# Fitting a helical minibinder to an aldehyde-activating protein

Oily side chains gain from being buried, while charged ones pay to leave water unless a partner awaits them. This site on the aldehyde-activating protein from Roseobacteraceae posed both problems at once, mixing phenylalanines, prolines and methionines with glutamates and arginines. The binder facing it was a 65-residue miniprotein of three helices.

Target sequence: MTQLPATGRCRCGAVTLTVTALPVMTAACHCTGCRKMSASAFSLSMMLPAEGLEVSGVAPVRGGAGEEPCTHMCCSVCHGWLFTRITGMDGLVNVRPTLFDAPDWAMPFIETMCEEKLPWANTPAAHRFDRFPEPEDFGSLMEAYRDRQT

Starting binder sequence: REEIREMMKLMEDSDDSEVNMAVKVAIYLDYKNGELNDEEFEELAEELREAFERSLERRRRRRRQ

The two are predicted to dock like this:
């Protein structure tokens, strides 16, 4: 189990991320946008309280499509994807968990946009969605995530 | 809430999956906190489904071109 605080770095080491709160959800997304952004079969994210993320070192820059409401932040030196903030959701942040030595955070609990997945790209996620979970489902999903280790 | 509808409009114009999740979390939290009653929650959830369907249809059209 990953101990707090935890530190992660971009590939080049110029940006340091410090996490002081546990994730409330971890996910793999198979949509074509996420695949292009990550250059991978799927993206990985962990959602955590925004006050639990501290950024230090070289200041990140906005990357990806750069459109409201998503602010994708990338290392300004190596251009690796680091985290995403969303306008209107100031209390949460999506962080790329593979920037940390945290295999428990990197394991997705849910998969989204499975209708767009590459046929060979499987994960051990407990819950799979052809598109996205509905708002009605989030309470139970977050509770299930919280209880997954007990 | 007007903020959630504004985010849905932005989601409809975007391919970004993180927006979809954010809108869903916002609807759930407002309902959990008593800011939406059952009818308002169902209405926003249906509006979200419709907005997302329109977004997917636009993506399908662009791929064919």
């Amino acid at each position: 189990m990953t101990q707090l605080p935890a530190t992660g770095r971009c590939r080049c080491g110029a940006v340091t991320l410090t996490v002081t709160a546990l994730p409330v959800m971890t996910a793999a997304c198979h949509c074509t946008g996420c695949r292009k952004m990550s250059a991978s079969a799927f993206s990985l994210s962990m959602m955590l309280p925004a006050e639990g993320l501290e950024v230090s070192g070289v200041a990140p820059v906005r990357g990806g499509a750069g459109e409201e409401p998503c602010t994708h932040m990338c290392c300004s030196v190596c251009h690796g994807w680091l985290f995403t903030r969303i306008t209107g959701m100031d209390g949460l942040v999506n962080v790329r968990p593979t920037l940390f030595d945290a295999p428990d955070w990197a394991m997705p609990f849910i998969e989204t946009m499975c209708e767009e997945k590459l046929p060979w790209a499987n994960t051990p996620a407990a819950h799979r969605f052809d598109r996205f979970p509905e708002p009605e489902d989030f309470g139970s999903l977050m509770e299930a995530y919280r209880d997954r280790q007990t | 809430r007007e903020e959630i509808r504004e985010m849905m409009k932005l989601m409809e114009d975007s391919d970004d999956s993180e927006v979809n999740m954010a809108v869903k979390v916002a609807i759930y939290l407002d309902y959990k906190n008593g800011e939406l009653n059952d009818e308002e929650f169902e209405e926003l959830a249906e509006e979200l489904r419709e907005a997302f369907e329109r977004s997917l249809e636009r993506r399908r059209r662009r791929r064919r071109q």

A script chose the changes, applying each set to the best design so far, called the incumbent. All structures here were computed, so every effect on binding is a prediction rather than a measurement. Changed positions always belong to the binder.

## 1. Positions 10 and 53

The first design changed L to F at position 10 and E to W at position 53, and was predicted to bind more weakly than the start. In helix 1, L10 had rested against target P69; in helix 3, E53 had formed a salt bridge with target R131. Tryptophan cannot replace that charge pairing, but the new complex was too uncertain to show which change mattered.

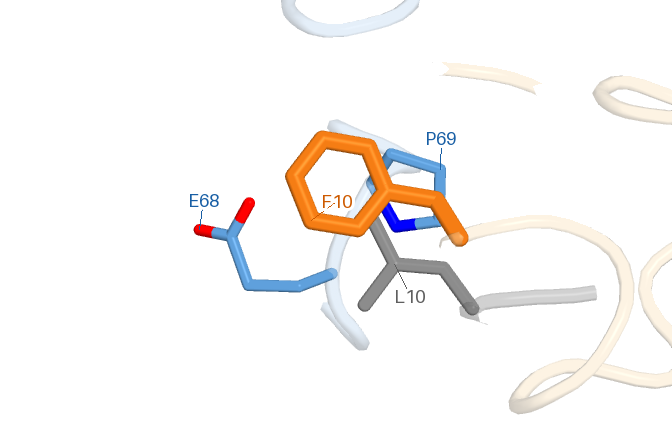
L to F at position 10, with the old side chain gray, the new one orange, and target E68 and P69 blue. Each close-up shows one of several predicted models, with close polar atoms joined by dashes; a bond that most other predictions lack is treated as absent in the text.

## 2. Positions 28 and 56

Changing Y to P at position 28 and L to F at position 56 was computed to be unfavorable. Y28 had covered target F138 and G139, and L56 had met target R131. No reliable binding arrangement emerged. Proline lacks a backbone hydrogen-bond donor, so it may have disturbed helix 2 besides removing an aromatic surface.

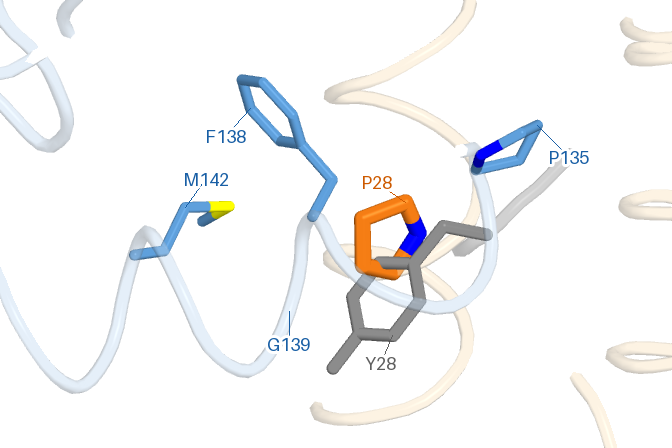
Y to P at position 28, with target P135, F138, G139 and M142.

## 3. Positions 10 and 49

With L to A at position 10 and R to Q at position 49, the binder was again predicted to bind more weakly. Alanine shortened the side chain facing target P69, and glutamine removed the charge that had paired with target E134. Either loss could have mattered, although this design could not be placed with confidence.

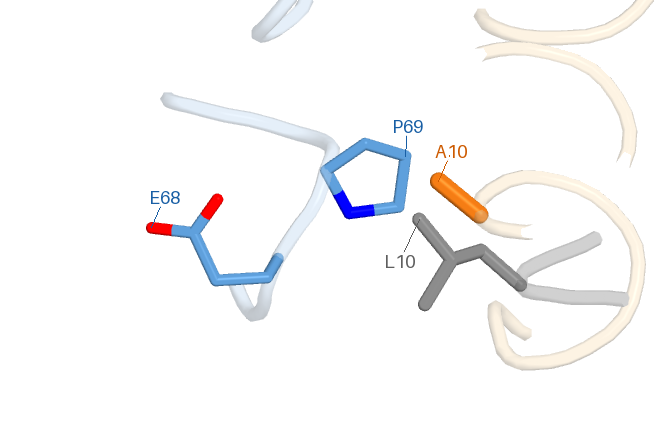
L to A at position 10, with target E68 and P69.

## 4. Positions 17 and 19

Two changes early in helix 2, S to G at position 17 and V to N at position 19, were computed to be roughly neutral. G17 only grazed target F132, where serine had made firmer contact. N19 kept valine's contacts with target P69 and C70 and added a hydrogen bond to the C70 backbone. Packing lost by binder D16 and E18 may have offset that gain, and the start remained the incumbent.

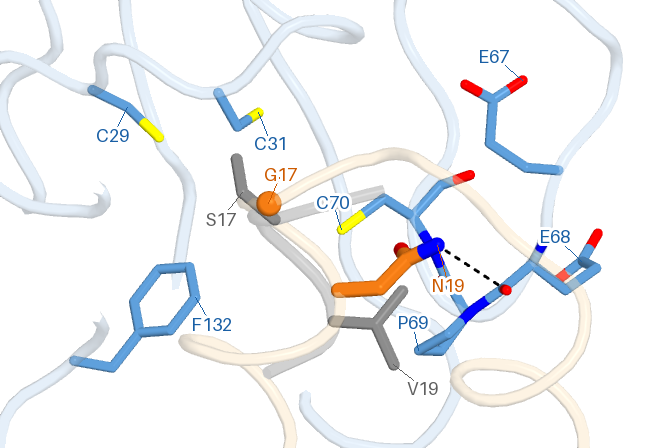
S to G at position 17 and V to N at position 19, with target C29, C31, P69, C70 and F132.

## 5. Positions 24 and 56

This design carried K to A at position 24 and L to M at position 56, and was predicted to bind more tightly. K24, in helix 2, had lain along target F132, P133 and P135, hydrogen-bonding to the P133 backbone; alanine instead met target F138. M56 retained leucine's contact with target R131 and also reached target M113. A smaller residue may have let helix 2 settle differently, since binder V25 gained target M142 and Y28 hydrogen-bonded to target E143. Neither change was tested alone, and both were carried forward.

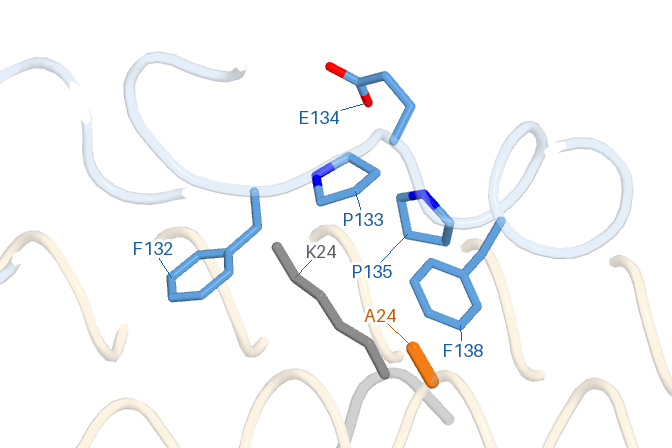
K to A at position 24, with target F132, P133, P135 and F138.

## 6. Positions 20 and 59

Relative to the new incumbent, N to I at position 20 with R to L at position 59 was computed to be unfavorable. N20 had leaned on target F132. R59, late in helix 3, had hydrogen-bonded to target T32 and formed a salt bridge with target E116. A leucine side chain can do neither, a plausible cost, though no dependable model of the complex resulted.

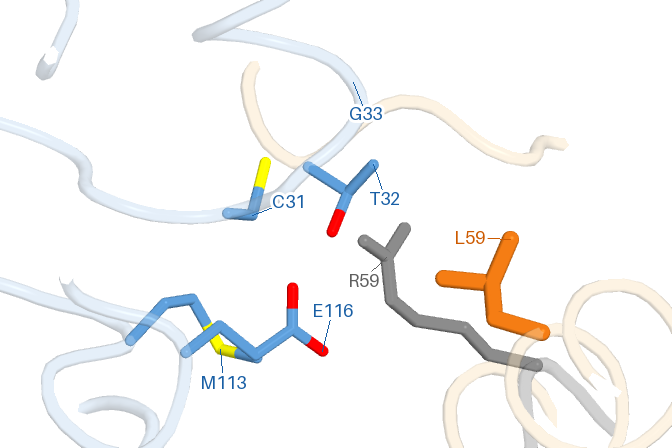
R to L at position 59, with target T32, M113 and E116.

## 7. Positions 45 and 60

Predicted binding hardly moved after A to S at position 45 and R to H at position 60. Serine sat against target P135 and E136, where alanine had only brushed P135. Histidine traded a salt bridge with target E115, and a like-charge approach to target R131, for hydrogen bonds to both. Gains and losses apparently balanced, and neither change was kept.

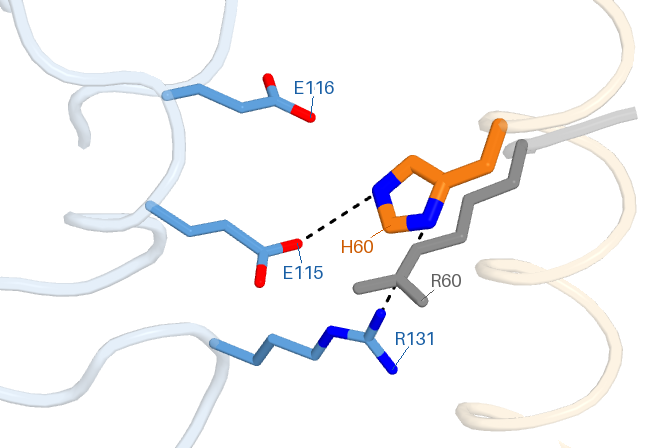
R to H at position 60, with target E115, E116 and R131.

## 8. Positions 49 and 59

A design with R to H at position 49 and R to Y at position 59 was predicted to bind more weakly. R49's salt bridges to target E134 and E136 gave way to a hydrogen bond with E134. Y59 merely skimmed target M113 and E116, losing arginine's polar links. Together, these losses suggested that helix 3 benefited from positive charge opposite the glutamates.

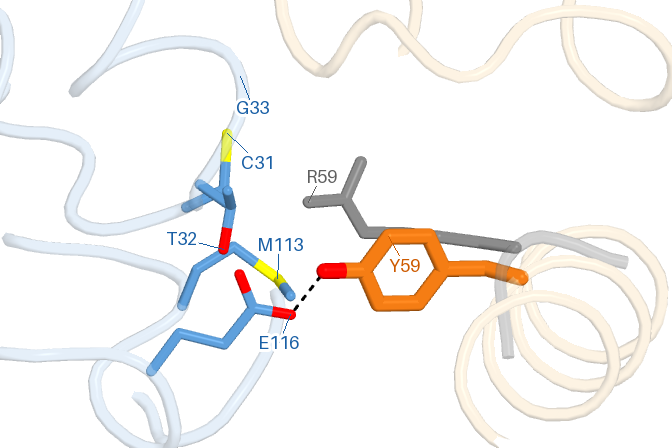
R to Y at position 59, with target T32, M113 and E116.

## 9. Positions 15 and 48

Next came D to Y at position 15 and L to W at position 48, giving a design predicted to bind far more tightly. In the loop before helix 2, D15 had scarcely reached target E67, whereas tyrosine lay against target C31 and F132. In helix 3, tryptophan kept leucine's contact with target P135 and extended to target F132 and E134. Both rings thus met the same phenylalanine, probably burying more nonpolar surface. The pair entered the incumbent, despite the loss of binder Y28's hydrogen bond.

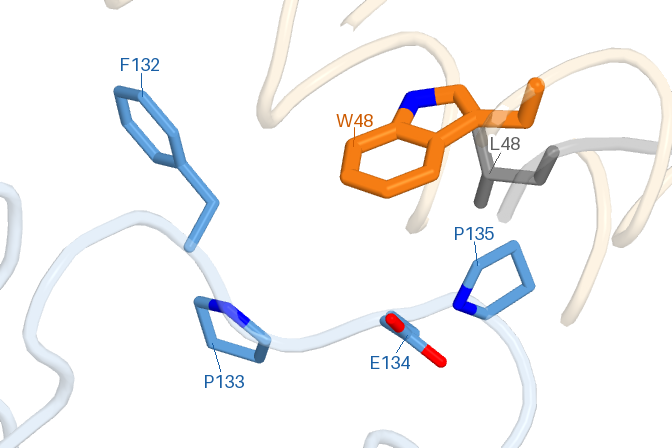
L to W at position 48, with target F132, P133, E134 and P135.

## 10. Positions 41 and 59

Combining F to W at position 41 with R to L at position 59 was computed to be strongly unfavorable. The larger ring at 41 met target P135 and E136, just as phenylalanine had. L59 had no lasting contact with the target, making the lost links to target T32 and E116 the likelier cause.

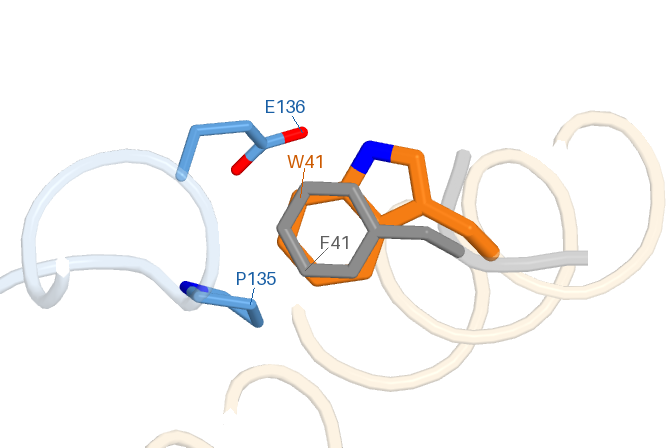
F to W at position 41, with target P135 and E136.

## 11. Positions 18 and 20

After E to S at position 18 and N to W at position 20, the binder was predicted to bind more weakly. E18 had reached from helix 2 to hydrogen-bond with target N94 and pair with target R96; short, neutral serine did neither. W20 failed to keep asparagine's contact with target F132, and binder Y15 lost that ring too.

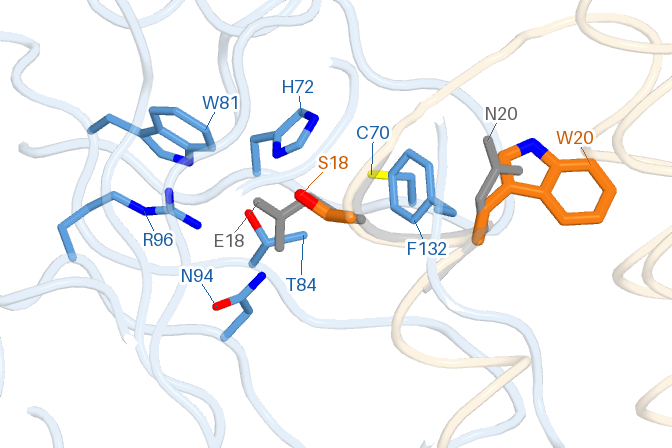
E to S at position 18 and N to W at position 20, with target H72, T84, N94, R96 and F132.

## 12. Positions 18 and 41

The changes E to D at position 18 and F to L at position 41 were computed to be unfavorable. Aspartate preserved the salt bridge to target R96 but, being a carbon shorter, hydrogen-bonded to target T84 instead of N94. Leucine kept target E136 and lost target P135. Reach may have mattered at either position, even with charge and hydrophobic character conserved.

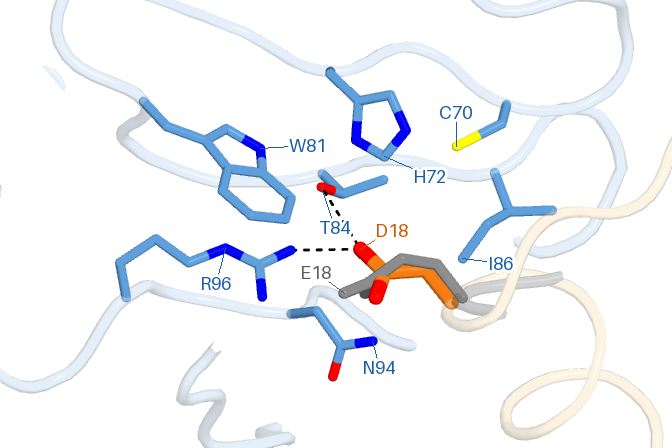
E to D at position 18, with target H72, T84, N94 and R96.

## 13. Positions 7, 17, 20 and 27

This design combined M to I at position 7, S to A at position 17, N to Q at position 20 and I to V at position 27. It was predicted to bind more tightly. In helix 1, I7 kept methionine's contact with target M89 and exchanged target P69 and T87 for G88. The others kept their partners: target F132 for A17 and Q20, and target P135 for V27.

Elsewhere, binder S14 gained a hydrogen bond to target E67, E18 met target W81, and M21 traded target F138 for A27. The benefit may have come from small, distributed adjustments in fit. All four changes were carried forward.

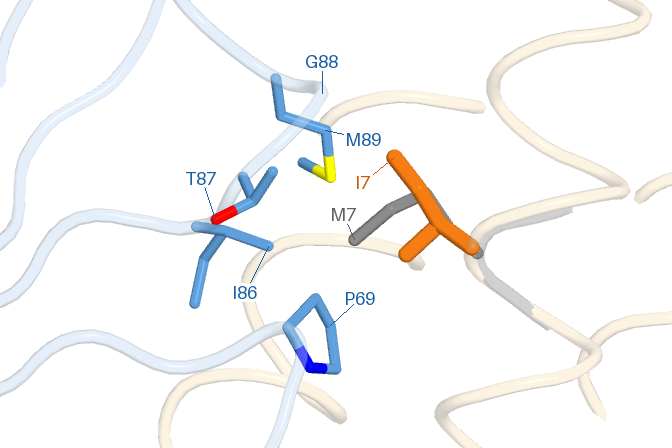
M to I at position 7, with target P69, T87, G88 and M89.

## 14. Positions 23 and 45

With V to A at position 23 and A to S at position 45, the design was predicted to bind far more weakly. The local contacts did not explain this: position 23 still only grazed target M89, and position 45 still met target P135. Farther off, binder S14 lost its hydrogen bond and Y15 left target C31 and F132. Serine had been tolerated in design 7, which cast suspicion on position 23, although the surrounding sequence differed.

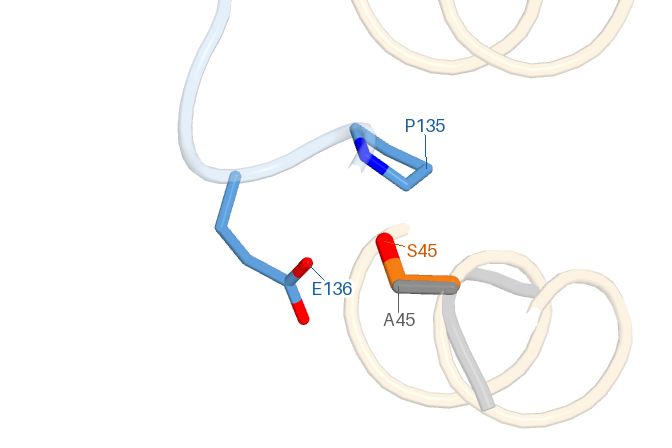
A to S at position 45, with target P135 and E136.

## 15. Positions 18, 23, 45 and 52

Together, E to L at position 18, V to Y at position 23, A to L at position 45 and F to L at position 52 were computed to be highly unfavorable. They removed the charge paired with target R96, added bulk near target M89 and P135, and took away the ring beside target R131 and F132. Without a trustworthy complex, these possible costs could not be separated.

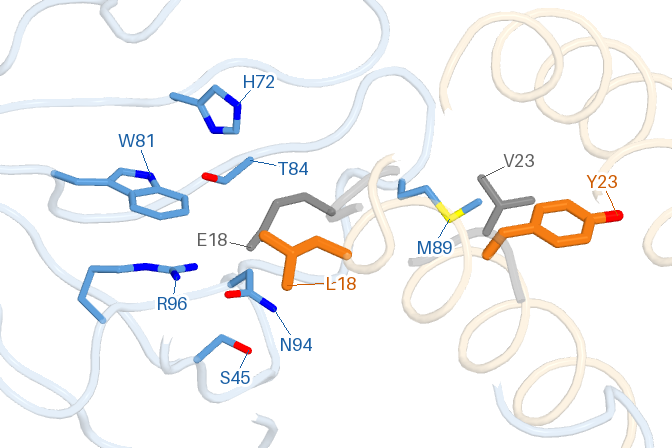
E to L at position 18 and V to Y at position 23, with target H72, W81, M89, N94 and R96.

## 16. Positions 24, 28, 52 and 56

A design bearing A to E at position 24, Y to G at position 28, F to L at position 52 and M to P at position 56 was predicted to bind much more weakly. E24 put a charge beside target F132 and F138, where alanine had met P135 and F138. Glycine surrendered most of tyrosine's contact with target F138, G139 and M142. L52 and P56 no longer held the target steadily. Glycine and proline may also have destabilized their helices.

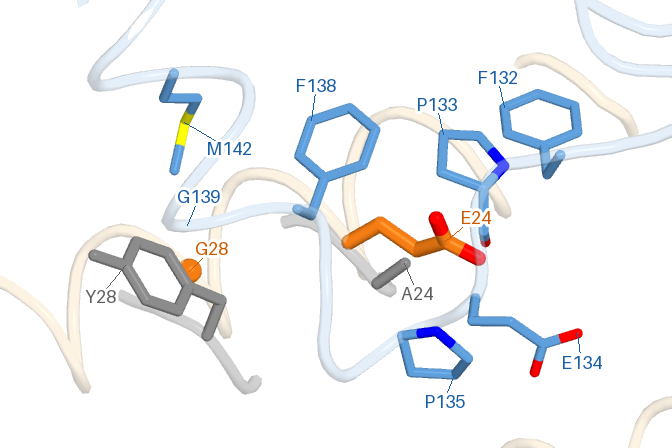
A to E at position 24 and Y to G at position 28, with target F132, P135, F138, G139 and M142.

## 17. Positions 19 and 59

Changing V to I at position 19 and R to H at position 59 was computed to be very unfavorable. Isoleucine kept target P69 and I86 but lost target C70. Histidine, shorter than arginine and mostly neutral, replaced the salt bridge to target E116 with a hydrogen bond and lost target T32. This fitted the earlier results at 59, though binder Y15 also slipped off target F132.

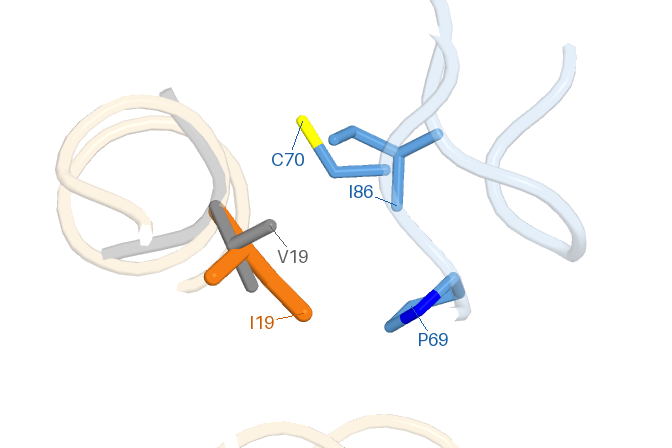
V to I at position 19, with target P69, C70 and I86.

## 18. Positions 20, 27, 28 and 48

With Q to W at position 20, V to S at position 27, Y to T at position 28 and W to L at position 48, the binder was predicted to bind far more weakly. W20 still met target F132, but S27 let go of target P135, T28 lost target G139, and L48 lost target F132 and E134. Thinner coverage of this largely nonpolar stretch probably contributed, and the incumbent stood.

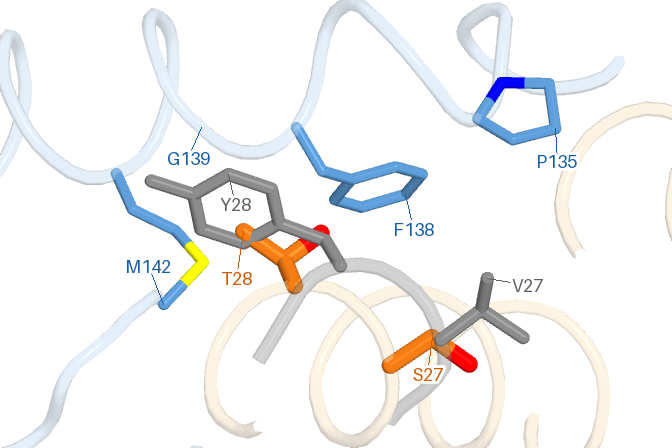
V to S at position 27 and Y to T at position 28, with target P135, F138, G139 and M142.

## What the predictions favored

Design 13 was the best overall, carrying the changes from designs 5 and 9 along with its own. Its interface was modeled with confidence, and it was predicted to bind far more tightly than the start.

Final binder sequence: REEIREIMKLMEDSYDAEVQMAVAVAVYLDYKNGELNDEEFEELAEEWREAFERSMERRRRRRRQ

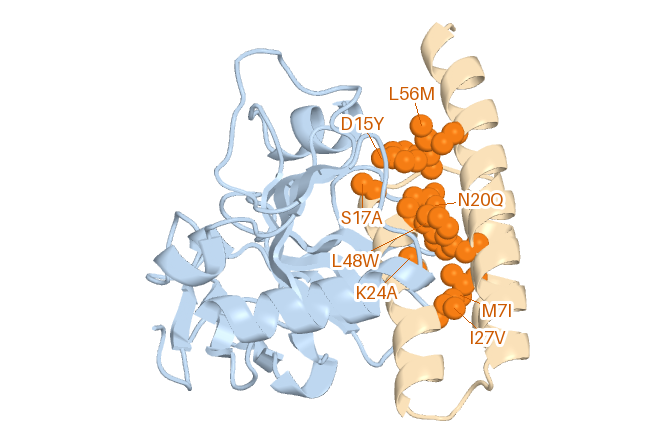
The final complex, with the target pale blue, the binder pale orange, and side chains that differ from the start as orange spheres.

Because changes always came in groups, preferences at single positions remained inferences. The predictions favored broad nonpolar coverage of target F132, P135 and F138, with aromatic rings at binder positions 15, 28, 41, 48 and 52. Alongside these they favored a small alanine at 24 and a methionine at 56 able to reach target M113.

The favored polar anchors were long, charged side chains: glutamate at binder position 18 for target N94 and R96, arginine at 49 for target E134 and E136, and arginine at 59 for target T32 and E116.

Designs were predicted to fare worse when they shortened or neutralized those anchors, removed interface rings, put proline into a helix, replaced binder L10 or V23, or placed isoleucine or tryptophan at position 20. Size alone was no guide: the added rings that were retained reached new target surface while the charged anchors stayed in place.